# Side-chain choices in a minibinder for enamine/imine deaminase

The target is enamine/imine deaminase from Pseudomonadota.

Target sequence: MAQAQETDLQAREIVSQISAIAEEEGVSFANLVKVMIFVTDLSALGELRSVLADAYGDHRPASSLVEVQKLFHPDLKIEIEVTLALT

Starting binder sequence: HPSRRFLEIRIRSPPPIPGVPIVSIEYEVEDVVHADGSKTRTIRRKKTDVDGNPTWTRIEITIREVQ

Predicted structure:
Amino acid sequence: MAQAQETDLQAREIVSQISAIAEEEGVSFANLVKVMIFVTDLSALGELRSVLADAYGDHRPASSLVEVQKLFHPDLKIEIEVTLALT
Amino acid sequence: HPSRRFLEIRIRSPPPIPGVPIVSIEYEVEDVVHADGSKTRTIRRKKTDVDGNPTWTRIEITIREVQ
Repeated sequence: MAQAQETDLQAREIVSQISAIAEEEGVSFANLVKVMIFVTDLSALGELRSVLADAYGDHRPASSLVEVQKLFHPDLKIEIEVTLALT
Repeated sequence: HPSRRFLEIRIRSPPPIPGVPIVSIEYEVEDVVHADGSKTRTIRRKKTDVDGNPTWTRIEITIREVQ
């Protein structure tokens, strides 16, 4: 389904950018404490969980997923917010 | 025990159109210091492809300290 594929592509890009930012602070997904995921279409959930599982590896952060009617821009299908411990 | 610091990242990043080259990238950066002393950097990145189509990314990075 085109909507699920678009969400998957956006999720992969976001995860890559988060990893790069975390690395600049000397941390990684091993330091991941919390994840909030906002999607416009819950039908993409299976593909999205696979993308996130690949990124998380063996880590199990507190995770929430919320369906919203709209995000900042009509082309945005997913927003991800993470919290990492820096100590 | 010492205070703990947290990195909060919020990203919205639609993918570019496959197979279409990007011809320009523009950045806008805004920093906000909140009442609790934490700082958020917001980066807005506009990529424009060869056909003139824009793709917008918004990145919010917050470092927060907890006592």

All structures and binding effects described here are computed, and none has been measured.

## Binder strands 1 and 4 against the target's sheet and loops

The first variant, R58->K in binder strand 4, is predicted to leave binding about the same. The arginine only grazes target F72, and the lysine has no consistent contact with the target. The substitution keeps a long, positive side chain and gives up very little, which may be why it goes unnoticed. The starting design remains the best design so far.

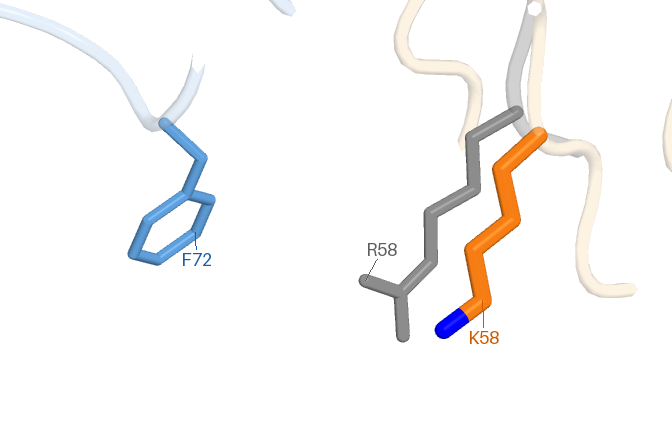
Binder R58->K near target F72, with the old side chain in gray, the new one in orange and target residues in blue. These views use one predicted model apiece and draw its polar contacts as dashes; the discussion ignores those that don't recur across predictions.

I9->L, in strand 1, also makes little difference to predicted binding. Both residues pack against target I18, I21 and V82 and form a backbone hydrogen bond with V82. Leucine loses the contact with target L84, while binder S13 picks up packing against target E13. This hydrophobic patch seems to accept either shape, and I9 stays.

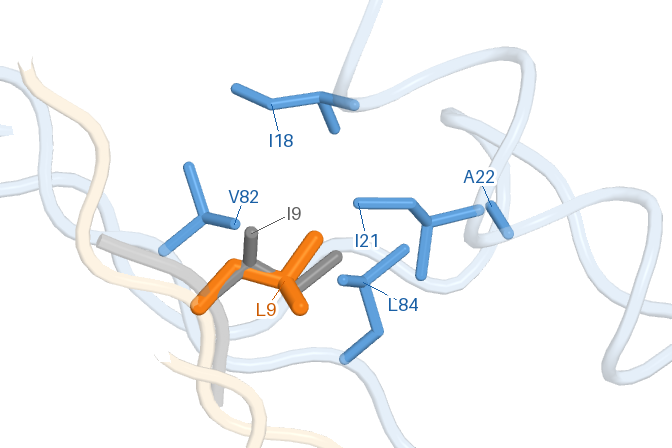
Binder I9->L among target I18, I21, A22, V82 and L84.

With R10->I, one position along, predicted binding is essentially unchanged. Arginine lies against target E79 and E81 and forms a salt bridge with E79. Isoleucine keeps only the E81 contact, and the backbone hydrogen bond from binder I11 to target I80 also disappears. Salt bridges often repay little more than the cost of taking their charges out of water, which could apply here. R10 is retained.

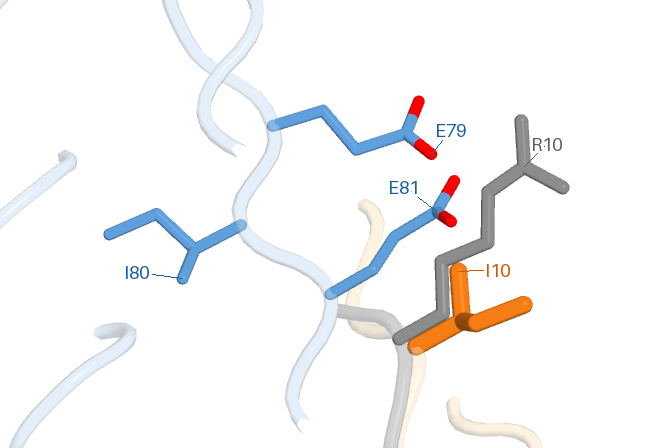
Binder R10->I beside target E79, I80 and E81.

R5->H, near the start of strand 1, is predicted to diminish binding. Arginine packs against target L86 and pairs with it through a backbone hydrogen bond, whereas the histidine variant cannot be placed reliably on the target. Histidine has the same backbone groups, so the loss probably involves arginine's reach or positive charge.

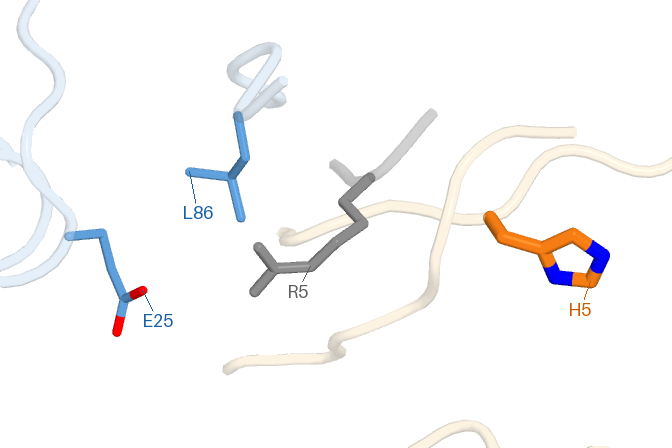
Binder R5->H laid onto the earlier design's pose, with target E25 and L86.

Farther along strand 1, R12->I has no appreciable effect on predicted binding. Arginine packs against target F72, L76 and E79 and makes a salt bridge with E79, while isoleucine merely brushes F72 and L76. That so much contact can go without a penalty suggests that arginine brings little net benefit here. The substitution is not carried forward.

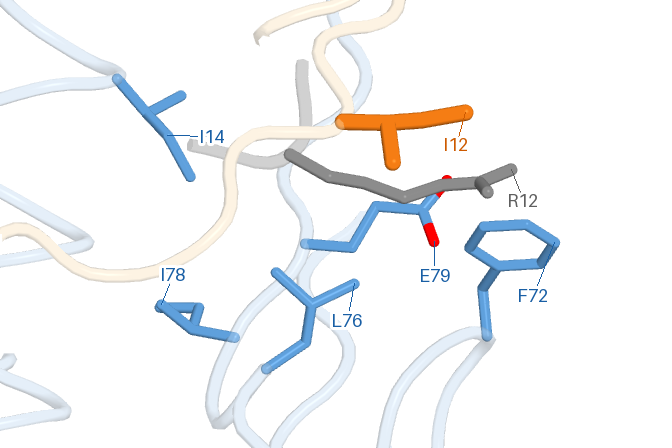
Binder R12->I with target I14, F72, L76, I78 and E79.

## The target's C-terminal stretch and neighboring helix

The strand 1 substitution F6->A is predicted to diminish binding. Phenylalanine covers T83 and A85 on the target's strand, and with alanine the complex has no well-defined arrangement. Those small target side chains leave room for a broad ring to lie over them, and a methyl group probably cannot cover the same surface.

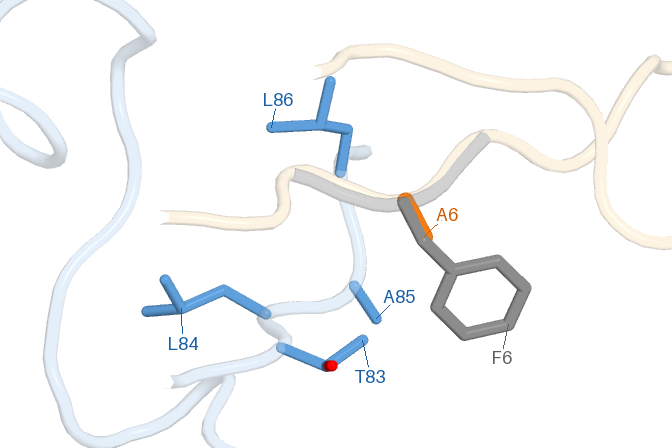
Binder F6->A beside target T83, L84, A85 and L86.

In strand 4, I59->L diminishes predicted binding. Isoleucine makes only glancing contact with Q17 and I21 on the target helix, yet the leucine variant's position on the target is uncertain. The contacts do not explain this. One possibility is that isoleucine, which branches at the beta carbon and favors strands, helps the binder hold its shape.

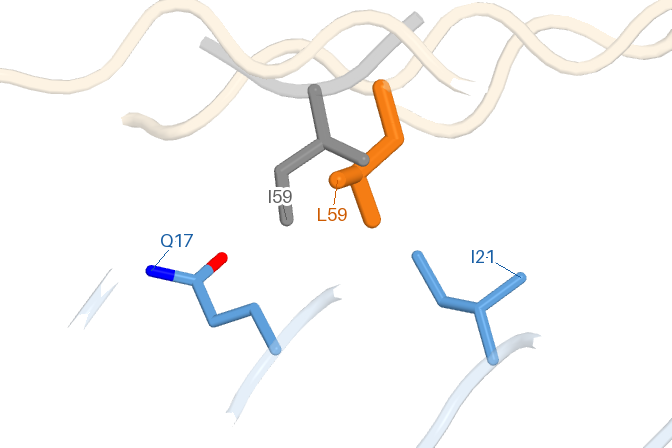
Binder I59->L near target Q17 and I21.

I63->A, later in the same strand, is also expected to diminish binding. Isoleucine rests against target L86, and no dependable binding mode emerges once it is shortened. Binder R5 and L7 meet the same leucine, so I63 may complete a nonpolar enclosure that alanine would leave open.

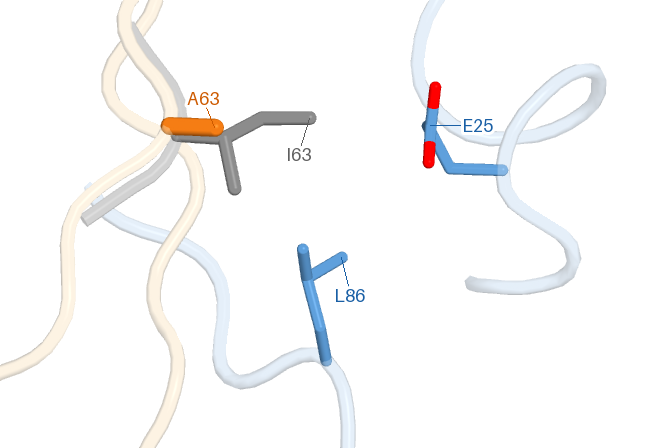
Binder I63->A with target E25 and L86.

For T57->Y, also in strand 4, the prediction is diminished binding. Threonine just reaches target Q17, and the tyrosine variant gives no trustworthy complex from which to read contacts. A large ring may be hard to fit beside the target helix, though threonine's light contact offers little evidence either way.

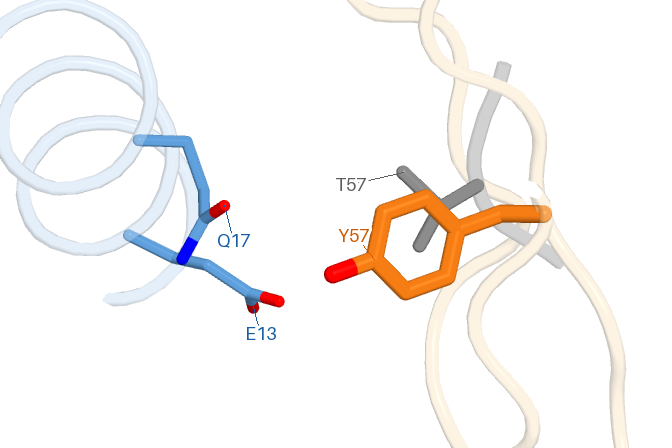
Binder T57->Y near target E13 and Q17.

## Around target L86 and H73

R5->E is predicted to diminish binding. Arginine's packing and backbone hydrogen bond with target L86 give way to an uncertain placement of the whole binder. Glutamate could be repelled by nearby target E25, but repulsion would not explain the histidine result. What both replacements lack is a long, reliably positive side chain.

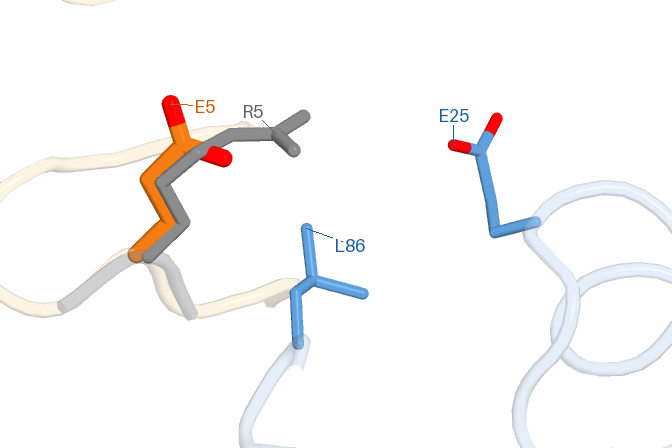
Binder R5->E beside target E25 and L86.

The variant carrying L7->I in strand 1 shows diminished binding in the predictions. Leucine packs against target E25, L84 and L86, with a backbone hydrogen bond to L84, and the isoleucine variant finds no clear seat. The two residues are equal in size and similarly hydrophobic, so shape is the likely issue: branching closer to the backbone may spoil the fit between the target's helix and strand.

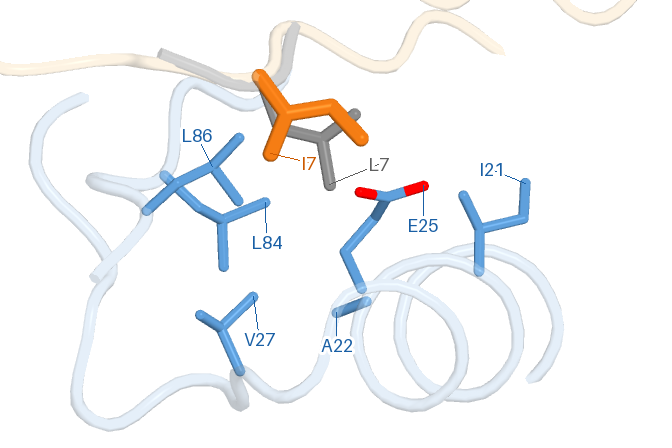
Binder L7->I among target I21, A22, E25, V27, L84 and L86.

W56->H, in strand 4, leaves predicted binding roughly where it was. Tryptophan skims target H73, and histidine makes no lasting contact. Elsewhere, binder I11 loses its packing against target I14 and its backbone hydrogen bond to target I80, and binder R45 loses its salt bridge to target E13. Why these losses cost so little is unclear. W56 stays in place.

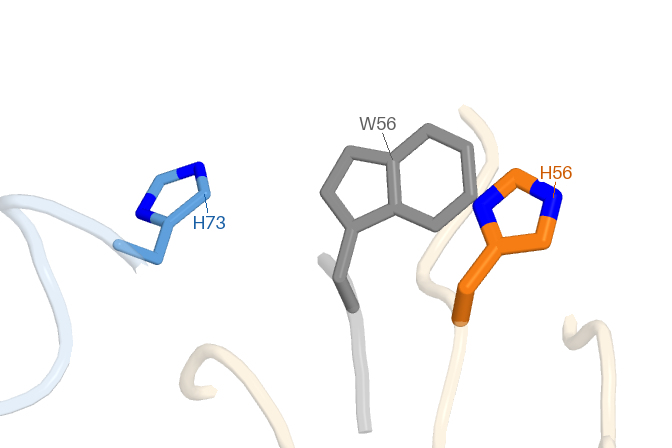
Binder W56->H next to target H73.

L7->V is predicted to diminish binding. Where leucine reaches target E25, L84 and L86, valine leaves the binding geometry unresolved. Valine is shorter and, like isoleucine, beta-branched. Both normally suit strands well, so together they suggest that this site needs leucine's particular shape, with its bulk held farther from the backbone.

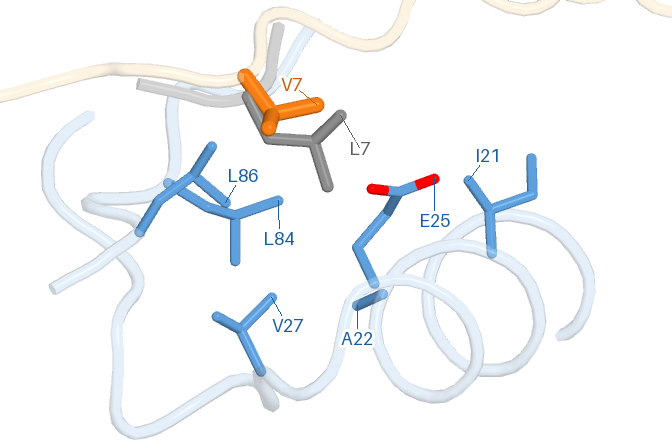
Binder L7->V among target I21, A22, E25, V27, L84 and L86.

At the beginning of strand 1, R4->P diminishes computed binding. Arginine has no persistent target contact, yet the proline variant cannot be positioned with confidence. A backbone effect is plausible. Proline lacks an amide hydrogen and restricts the chain's angles, which could distort the strand just before binder R5 pairs with target L86.

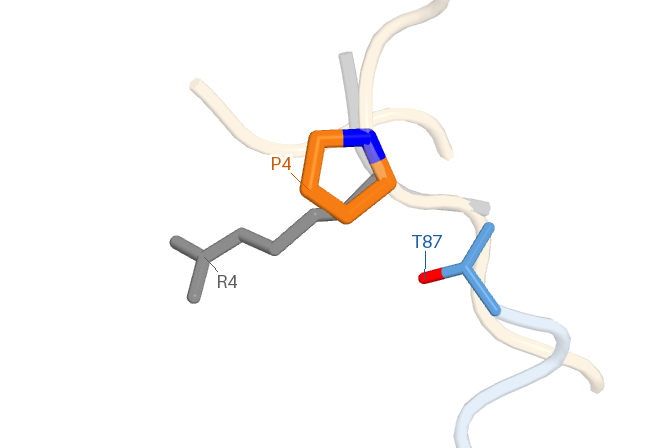
Binder R4->P near target T87.

With R5->F, binding is again predicted to diminish. Arginine's side-chain and backbone contacts with target L86 have no reliable counterpart, because the variant's placement is doubtful. A hydrophobic ring might seem a natural partner for leucine, but it fares like histidine and glutamate. Arginine's flexibility and positive charge near target E25 may be what counts, although no salt bridge is seen there.

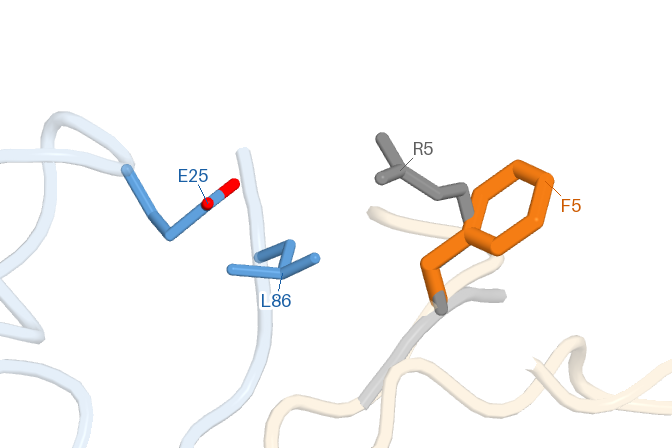
Binder R5->F beside target E25 and L86.

## The middle and far end of binder strand 1

E8->L is expected to diminish binding. Glutamate packs against target T83 and sits close to the like charge of target E81. Leucine would remove that apparent repulsion, yet the variant has no convincing bound arrangement. The contacts do not account for the result, so a nearby like charge is not enough to mark a residue as a liability.

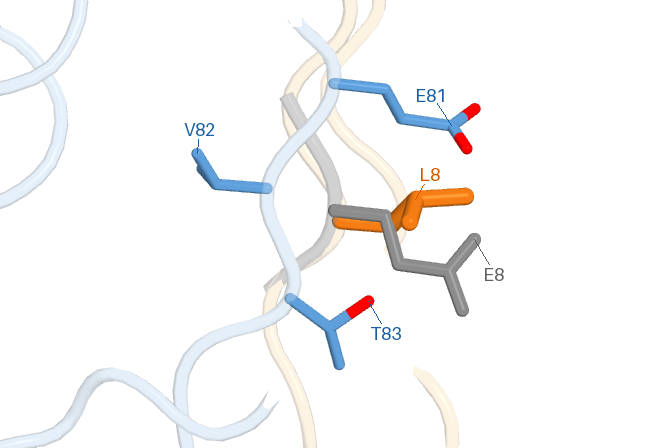
Binder E8->L with target E81, V82 and T83.

The substitution I11->S is predicted to diminish binding. Isoleucine packs against I14, Q17 and I18 on the target helix while its backbone bonds to target I80. With serine, it is unclear how the binder sits. A small polar side chain probably leaves this largely hydrophobic surface poorly covered. The starting design is still the best design so far.

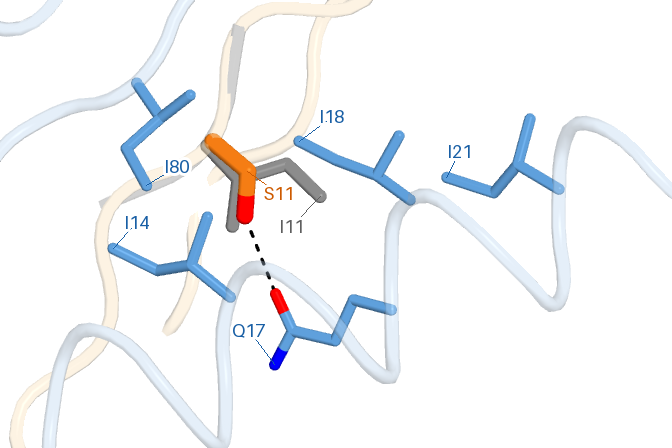
Binder I11->S among target I14, Q17, I18, I21 and I80.

R12->A is predicted to boost binding greatly, and this variant becomes the best design so far. Alanine keeps contact with target E79 but gives up the salt bridge and the packing against target F72 and L76. The surrounding contacts shift: binder R10 now meets target F38, binder P16 meets target E13, and binder W56 packs against target H73. Meanwhile binder I9 loses its packing against target V82 and L84, and binder R45 loses its salt bridge to target E13.

Removing the charge cannot be the whole explanation, since isoleucine does that too without a predicted gain. Small size is the likelier reason. Alanine may let the two proteins settle together in a way that both larger side chains hinder.

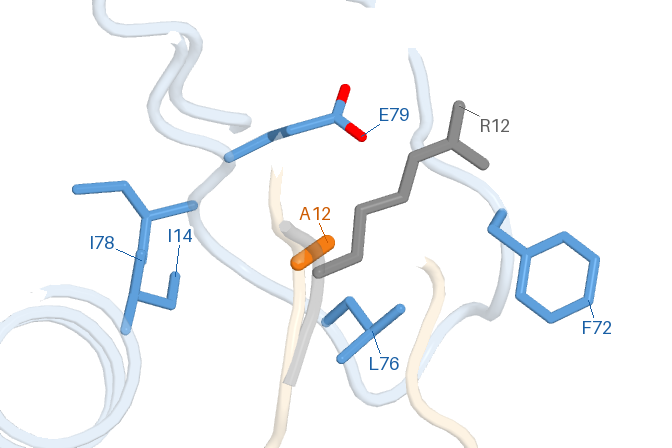
Binder R12->A with target I14, F72, L76, I78 and E79.

P14->Q, made at the end of strand 1 in the design carrying A12, is predicted to boost binding and is kept. In that background, proline only lightly touches target Q10, E13 and L76, whereas glutamine packs against target Q10 and D75. Binder W56 gains a hydrogen bond to target H73, and binder I9 regains its packing against target V82. Binder P15 takes over from P16 against target E13, and binder E8 loses its packing against target T83.

A longer, polar side chain plausibly suits this polar spot between the target's helix and loop. Freeing the backbone from proline's constraint may also contribute, and this variant cannot separate the two effects.

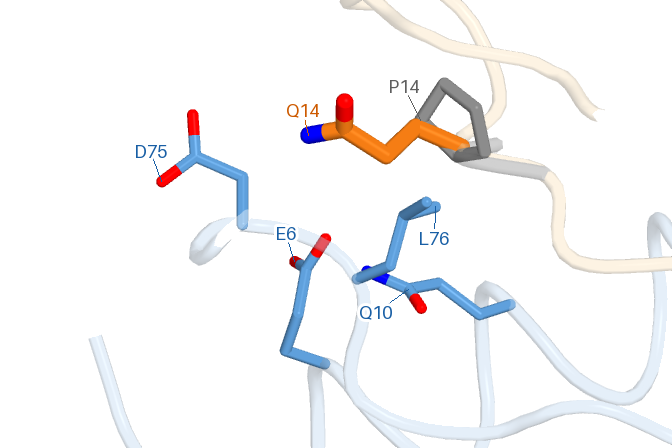
Binder P14->Q with target E6, Q10, D75 and L76.

## The interface as a whole

The best design overall carries R12->A and P14->Q, which together are predicted to boost binding greatly over the start, with a confidently modelled interface.

Final binder sequence: HPSRRFLEIRIASQPPIPGVPIVSIEYEVEDVVHADGSKTRTIRRKKTDVDGNPTWTRIEITIREVQ

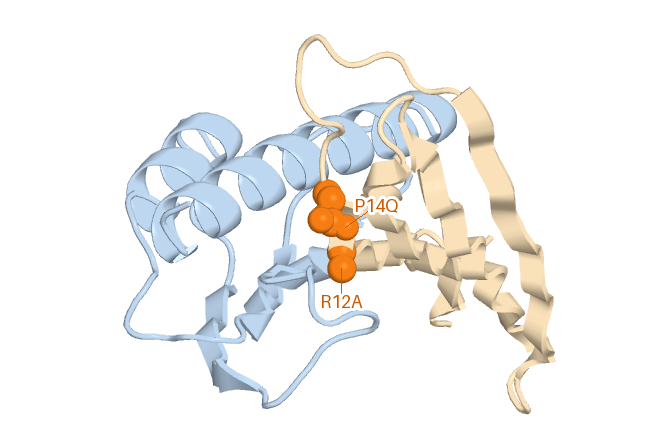
The whole final complex, with the target in pale blue, the binder in pale orange and the side chains changed by R12->A and P14->Q as orange spheres.

The predictions favor a binder that extends the target's sheet, with backbone hydrogen bonds from binder positions 5, 7, 9 and 11 to target L86, L84, V82 and I80, respectively. The side chains facing the target helix should be hydrophobic: leucine at 7, isoleucine or leucine at 9, and isoleucine at 11. Arginine is preferred at binder position 5, phenylalanine at 6 covers target T83 and A85, and isoleucine at 63 adds packing against target L86. Binder I61 also rests against target I21, though no variant tests it.

At the other end of strand 1, the predictions favor a small residue, alanine, at 12 and a polar one, glutamine, at 14. Binder positions 10, 56 and 58 each tolerate a substitution in the starting design, but all make more contact in the final complex, so that freedom may not carry over.

The binder changes to avoid, on these predictions, are shrinking F6, I11 or I63, beta-branching at 7, proline at 4, tyrosine at 57, and histidine, glutamate or phenylalanine at 5. Leucine is also disfavored in place of binder E8 or I59, even though their contacts give little warning of it.